Redesigning a minibinder against a Streptomyces FAS1-like dehydratase domain

The target is a FAS1-like dehydratase domain-containing protein from an unclassified Streptomyces.

Target sequence: MPTAFDTSFAGRAYPPSEPYEVGRETIRAFSRAVGAEAGDGRTAPPTFPIVLSMHAERQVIDDPGLGFDFSRVLHRDQKFEAVRPIRSGDRLVVVIEVLAASVVDGNDVLTLRGLVREADGDALVCTTTSTLISRHASAAEEDGR

Starting minibinder: SYQIEKMETDNGVLVLILDEDGELVAVVVIDKNGKIRVAKFNAEEDDEVEFEVPKYGKVRVRL

All structures and effects described here are computed predictions, with no experimental confirmation.

The first mutant is M7Y/A39G. Met7, on the binder's first strand, lies against target Ile50, Met54, Arg76 and Gln78, while Ala39, on its fourth, meets Ala29 and Ala33 of a target helix. Predicted affinity decreases. The complex cannot be modelled reliably, and neither edit can be blamed individually, so the starting design remains the current lead.

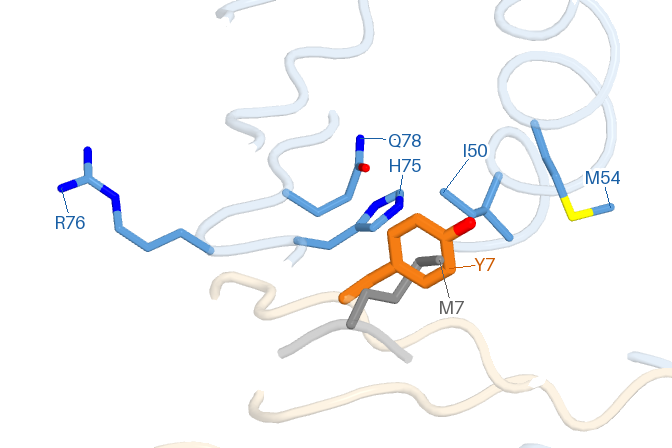
M7Y near target Ile50, Met54, Arg76 and Gln78, with the old side chain gray, the new one orange and target residues blue. Only one of the repeated predictions is pictured each time, with dashes for its possible hydrogen bonds; the text counts only contacts that most of the models share.

V38H changes a fourth-strand valine that makes no consistent contact with the target. The predicted effect is neutral, and the edit is not kept. The histidine only grazes target Ala33, which probably offers little, and binder Leu24 loses contact with target Val51.

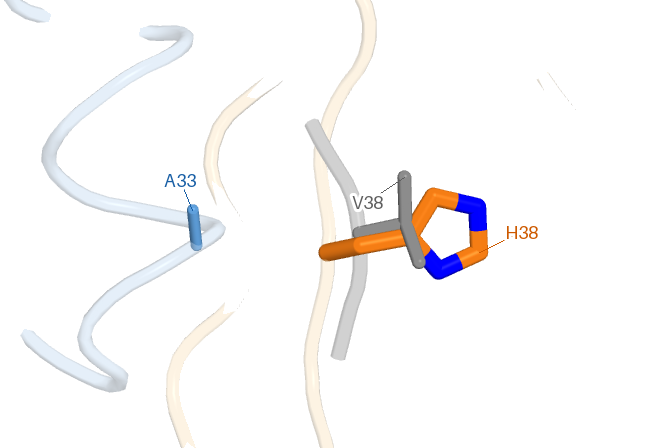
V38H beside target Ala33.

Next door, binder Arg37 rests against target Ala33 and Gly35. With R37L, the design is predicted to bind worse. No trustworthy binding arrangement emerges, leaving the cause unclear.

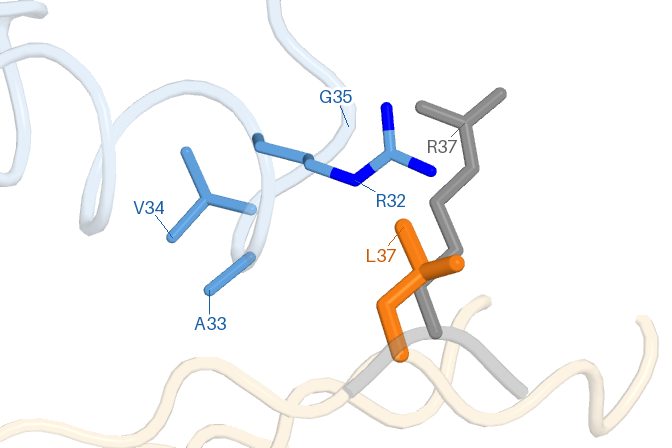
R37L with target Arg32, Ala33, Val34 and Gly35.

E8D shortens binder Glu8, which touches target His75 and pairs its backbone with Arg76 and Gln78 on the same target strand. The edit is predicted to be tolerated, without gain. Aspartate preserves these contacts and adds a hydrogen bond to His75, apparently of little value by itself.

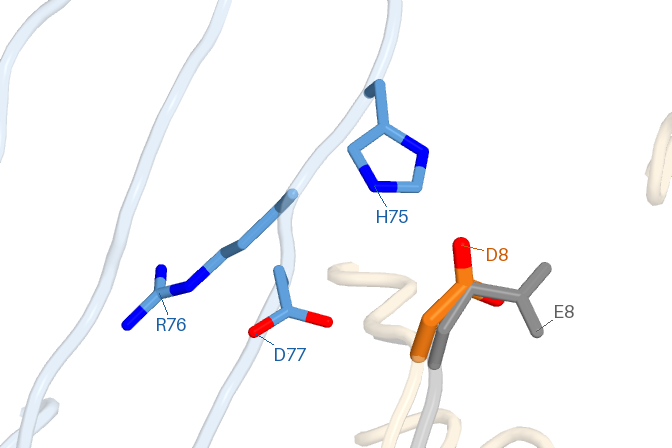
E8D with target His75, Arg76 and Asp77.

On the binder's second strand, L14V trims a leucine that just reaches target Ile50. The predicted effect is negative. The placement of the binder becomes uncertain; perhaps the shorter, branched valine leaves space unfilled against the target.

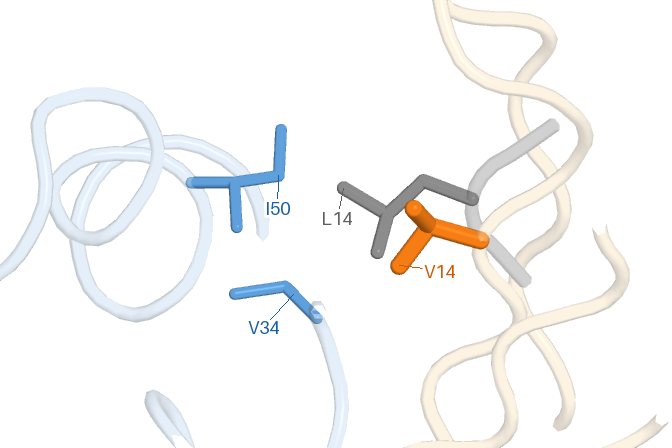
L14V near target Val34 and Ile50.

E8W returns to the binder glutamate beside target His75. Predicted affinity increases, and this mutant becomes the current lead. Tryptophan retains the backbone pairing and both lies against His75 and hydrogen bonds to it, while binder Asp10 gains a salt bridge to target Lys79. Since aspartate also made a hydrogen bond here, the broad aromatic surface is the likelier source of the gain.

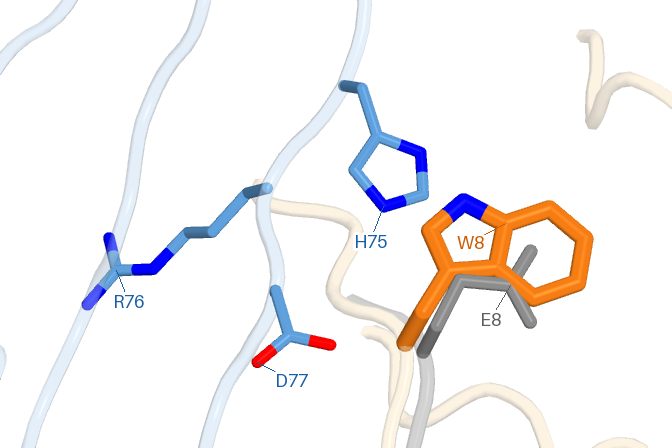
E8W with target His75, Arg76 and Asp77.

M7Y now comes alone, replacing the methionine that contacts target Ile50, Met54, Arg76 and Gln78. It is predicted to be beneficial and is carried forward. Tyrosine gives up Met54 but holds the other contacts and hydrogen bonds to Arg76. Binder Glu5 switches from Met54 to a salt bridge with Arg76, and binder Leu18 takes up contact with Met54. A ring with a polar tip seems suited to this partly greasy, partly polar site. The first mutant's decline may therefore reflect A39G or the absence of Trp8.

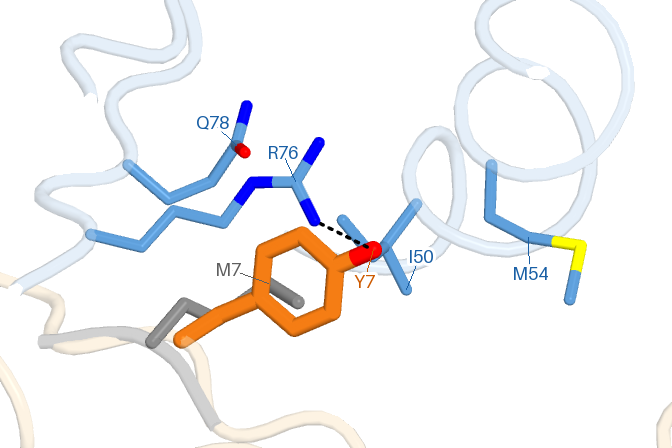
M7Y among target Ile50, Met54, Arg76 and Gln78.

In V38H/F41M, binder Val38 starts out brushing target Ala33, and Phe41, in a binder loop, touches target Thr26. The pair is predicted to bind better and joins the current lead. Met41 lies against target Ala29 and Phe30, His38 stays peripheral, and binder Arg37 loses Ala33. A flexible methionine fitting along the helix is a plausible explanation, given that V38H was neutral earlier, but F41M is never tested alone.

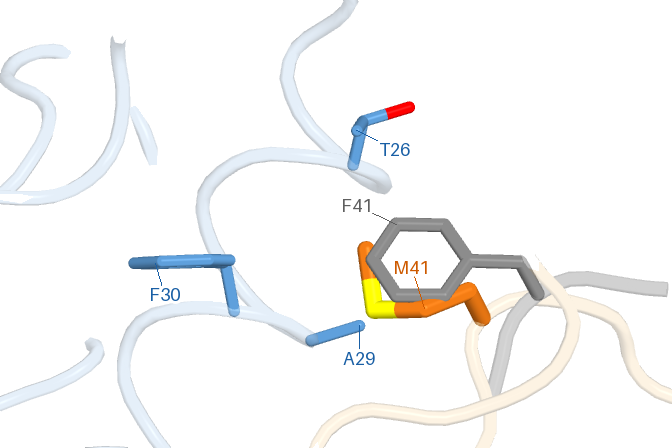
F41M with target Thr26, Ala29 and Phe30.

Y7Q removes the binder ring that contacts target Ile50, Arg76 and Gln78. Predicted affinity decreases sharply. Glutamine still reaches Ile50 and Arg76, but the Gln78 contact and the hydrogen bond to Arg76 disappear, as does the bridge from binder Asp10 to target Lys79. Polarity apparently cannot substitute for the ring's bulk and reach.

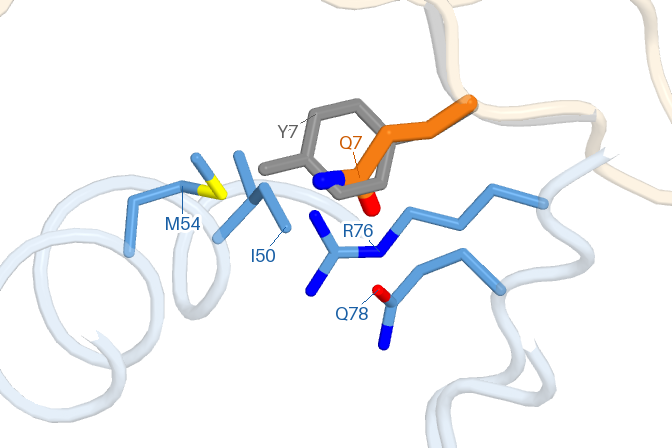
Y7Q among target Ile50, Met54, Arg76 and Gln78.

R37H alters a binder arginine now touching only target Gly35. Predicted affinity is essentially unchanged, and arginine stays. Histidine contacts both Val34 and Gly35 of the target. Set beside the leucine result, this suggests a preference for polar character without a need for full positive charge.

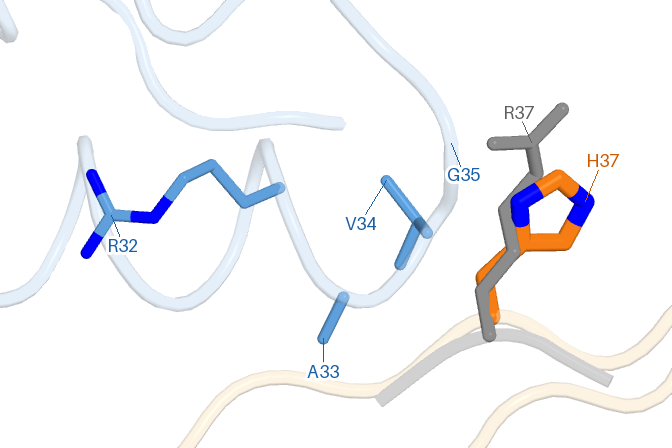
R37H with target Arg32, Ala33, Val34 and Gly35.

A39I enlarges the binder alanine facing target Ala33. The edit is predicted to be strongly deleterious. Isoleucine touches target Arg32 as well as Ala33, but its branched bulk probably keeps the binder's sheet from settling close to the helix.

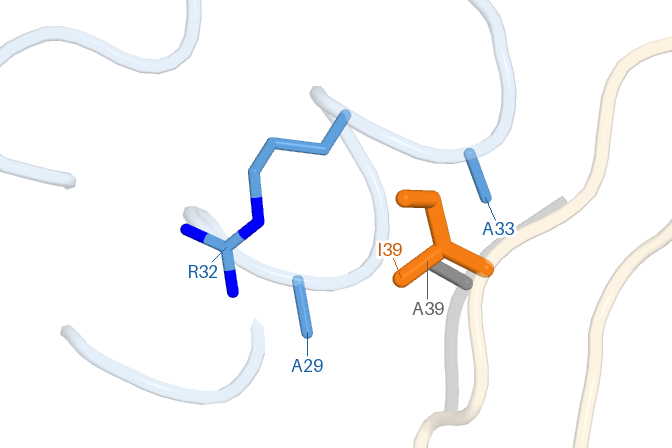
A39I against target Ala29, Arg32 and Ala33.

Binder His38, at the fringe of target Ala33, is replaced in H38Y. The predicted effect is negligible, and the current lead stands. Tyrosine makes the same glancing contact, so this side chain seems to contribute little.

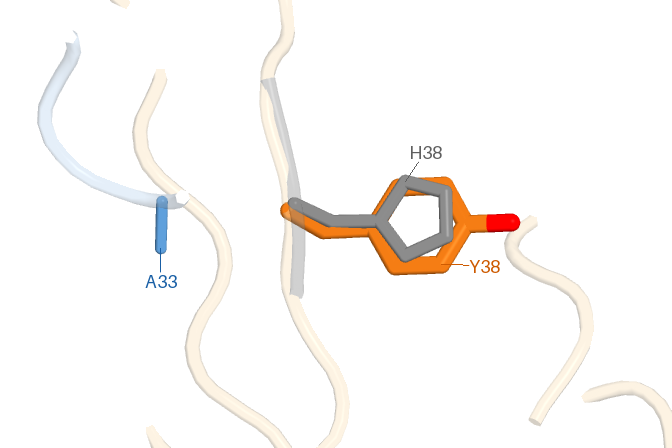
H38Y beside target Ala33.

K6F/L16R changes binder Lys6, which skims target Arg76, and Leu16, which sits on target Ile50 and Met54. This mutant is predicted to bind much worse. Phe6 remains marginal. Arg16 keeps the leucine's contacts, hydrogen bonds to target Ser53 and the Ile50 backbone, and forms a salt bridge with Glu57, but it also approaches the positive Arg76. Despite further new contacts from binder Leu14 and Glu23, the salt bridges of binder Glu5 and Asp10 are lost, along with Leu18's contact with Met54. Placing charge on a hydrophobic patch near another arginine is the likely cost, though the edits are not separated.

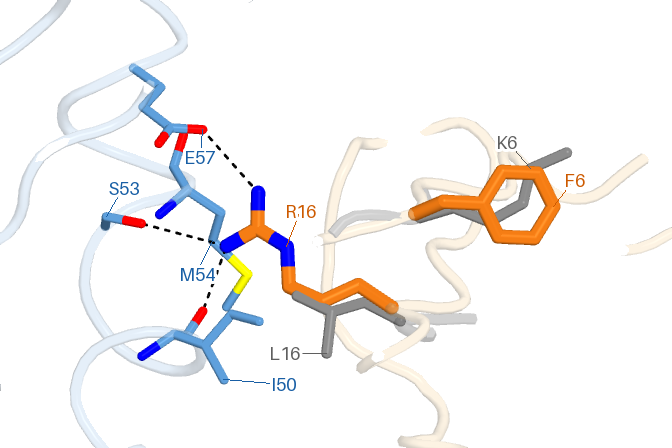
L16R and K6F, with target Ile50, Ser53, Met54 and Glu57.

W8E restores glutamate in place of the binder tryptophan, here lying against target His75 and Arg76. The predicted effect is negative, so Trp8 stays. Backbone pairing and the His75 contact survive, but packing against Arg76 does not, again pointing to the value of the large ring.

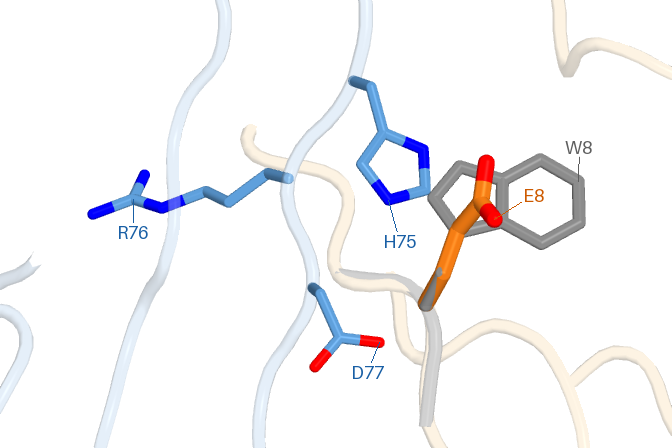
W8E with target His75, Arg76 and Asp77.

L18F puts an aromatic ring where binder Leu18 meets target Met54. It is predicted to be severely damaging. There is no dependable model of the complex to inspect, but the rigid ring may simply not fit.

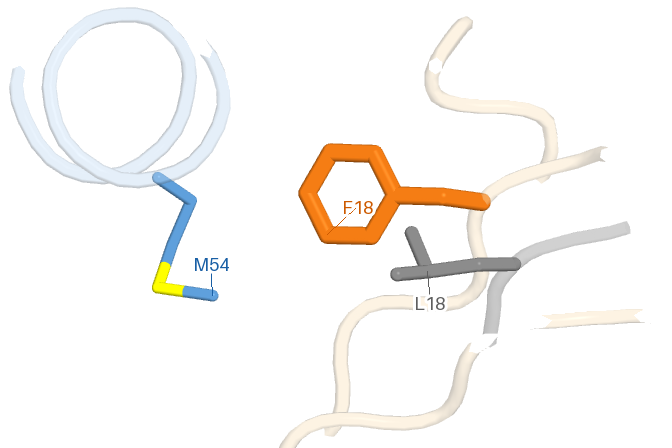
L18F beside target Met54.

L14Y replaces the binder leucine that now rests on target Ile50. Predicted affinity increases, giving a new current lead. Tyrosine spans target Phe30, Val34, Thr47 and Ile50 and hydrogen bonds to Thr47. Elsewhere, binder Thr9, Arg37 and Ala39 pick up target Gln78, Ala33 and Ala29, respectively. The ring seems to fill a hydrophobic space between helices, consistent with the smaller valine faring poorly.

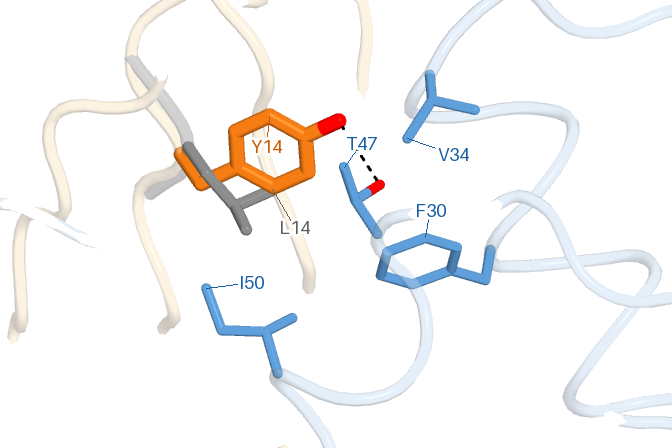
L14Y among target Phe30, Val34, Thr47 and Ile50.

V29L/A39G edits binder Val29, on the third strand against target Ala33 and Val34, and binder Ala39, against target Ala29 and Ala33. The combination is predicted to be advantageous and is kept. Leu29 contacts only Val34, Gly39 hardly reaches Ala33, and binder Tyr14 and Arg37 lose Phe30 and Ala33, respectively. However, binder His38 gains a backbone hydrogen bond with target Ala33. Glycine may let the strand approach more closely, the reverse of isoleucine's effect, but it also featured in the unfavorable first mutant and cannot be credited alone.

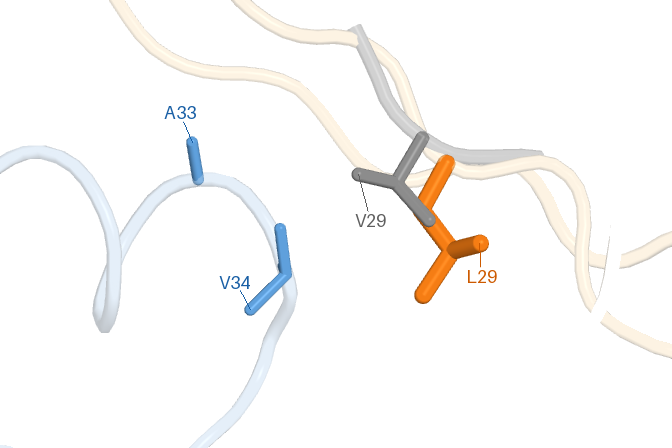
V29L with target Ala33 and Val34.

T9V/D21I changes two binder loop residues: Thr9, which contacts target Gln78, and Asp21, which lightly touches target Arg58. The predicted effect is neutral, and neither edit is retained. Val9 adds target Phe80, Ile21 has no stable contact, and binder Asp10 loses its bridge to target Lys79. Gains and losses may cancel.

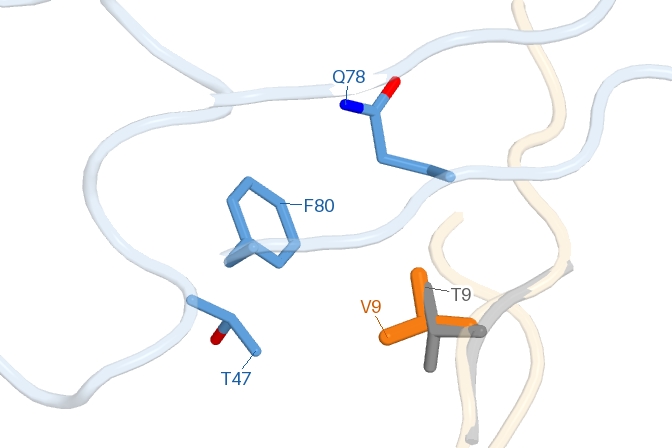
T9V with target Thr47, Gln78 and Phe80.

Y14M/R37F replaces binder Tyr14, which contacts target Val34 and hydrogen bonds to Thr47, and binder Arg37, now also against Val34. Predicted affinity decreases steeply. No reliable complex is obtained. Losing the tyrosine's ring and hydroxyl could be responsible, as could another nonpolar residue at binder position 37.

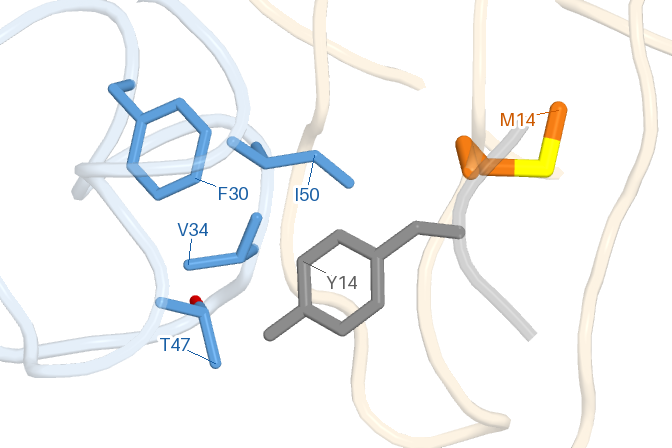
Y14M laid onto the earlier design's pose, with target Phe30, Val34, Thr47 and Ile50.

The best design overall is thus the V29L/A39G mutant, carrying M7Y/E8W/L14Y/V29L/V38H/A39G/F41M relative to the start. It is predicted to bind far better than the starting design, and its interface is modelled with confidence.

Final minibinder: SYQIEKYWTDNGVYVLILDEDGELVAVVLIDKNGKIRHGKMNAEEDDEVEFEVPKYGKVRVRL

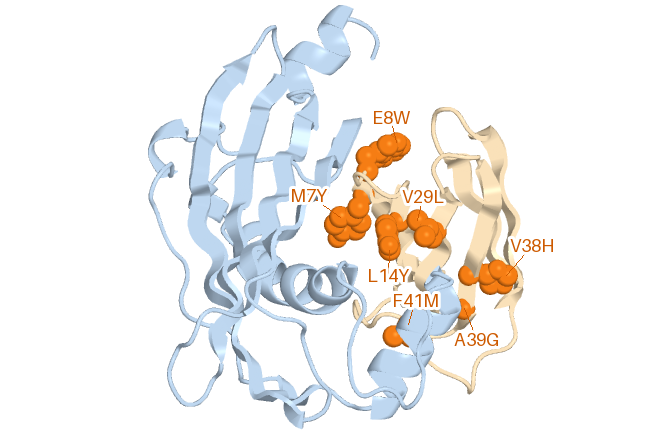
The final complex, with the target pale blue, the binder pale orange and the side chains that differ from the start as orange spheres.

For this target, the predictions favor a binder strand that pairs its backbone with target Arg76 and Gln78 and carries aromatic side chains: tyrosine at position 7, reaching target Ile50 and hydrogen bonding to Arg76, and tryptophan at 8, over target His75. Binder Glu5 and Asp10 flank these with salt bridges to target Arg76 and Lys79, though their contributions are not tested directly. On the second strand, the preference is for tyrosine at 14, against target Val34 and Thr47, and leucines at 16 and 18, covering target Ile50 and Met54.

Along the target helix bearing Ala33, the predictions favor a close approach, with a very small residue at binder position 39, accompanied in the best design by Leu29 and Met41. Position 37 accepts arginine or histidine, and position 38 seems to offer more through its backbone than its side chain. The choices to avoid are glutamine at 7, acidic residues at 8, valine at 14, phenylalanine at 18 and branched bulk at 39, and probably positive charge at 16 and purely hydrophobic side chains at 37.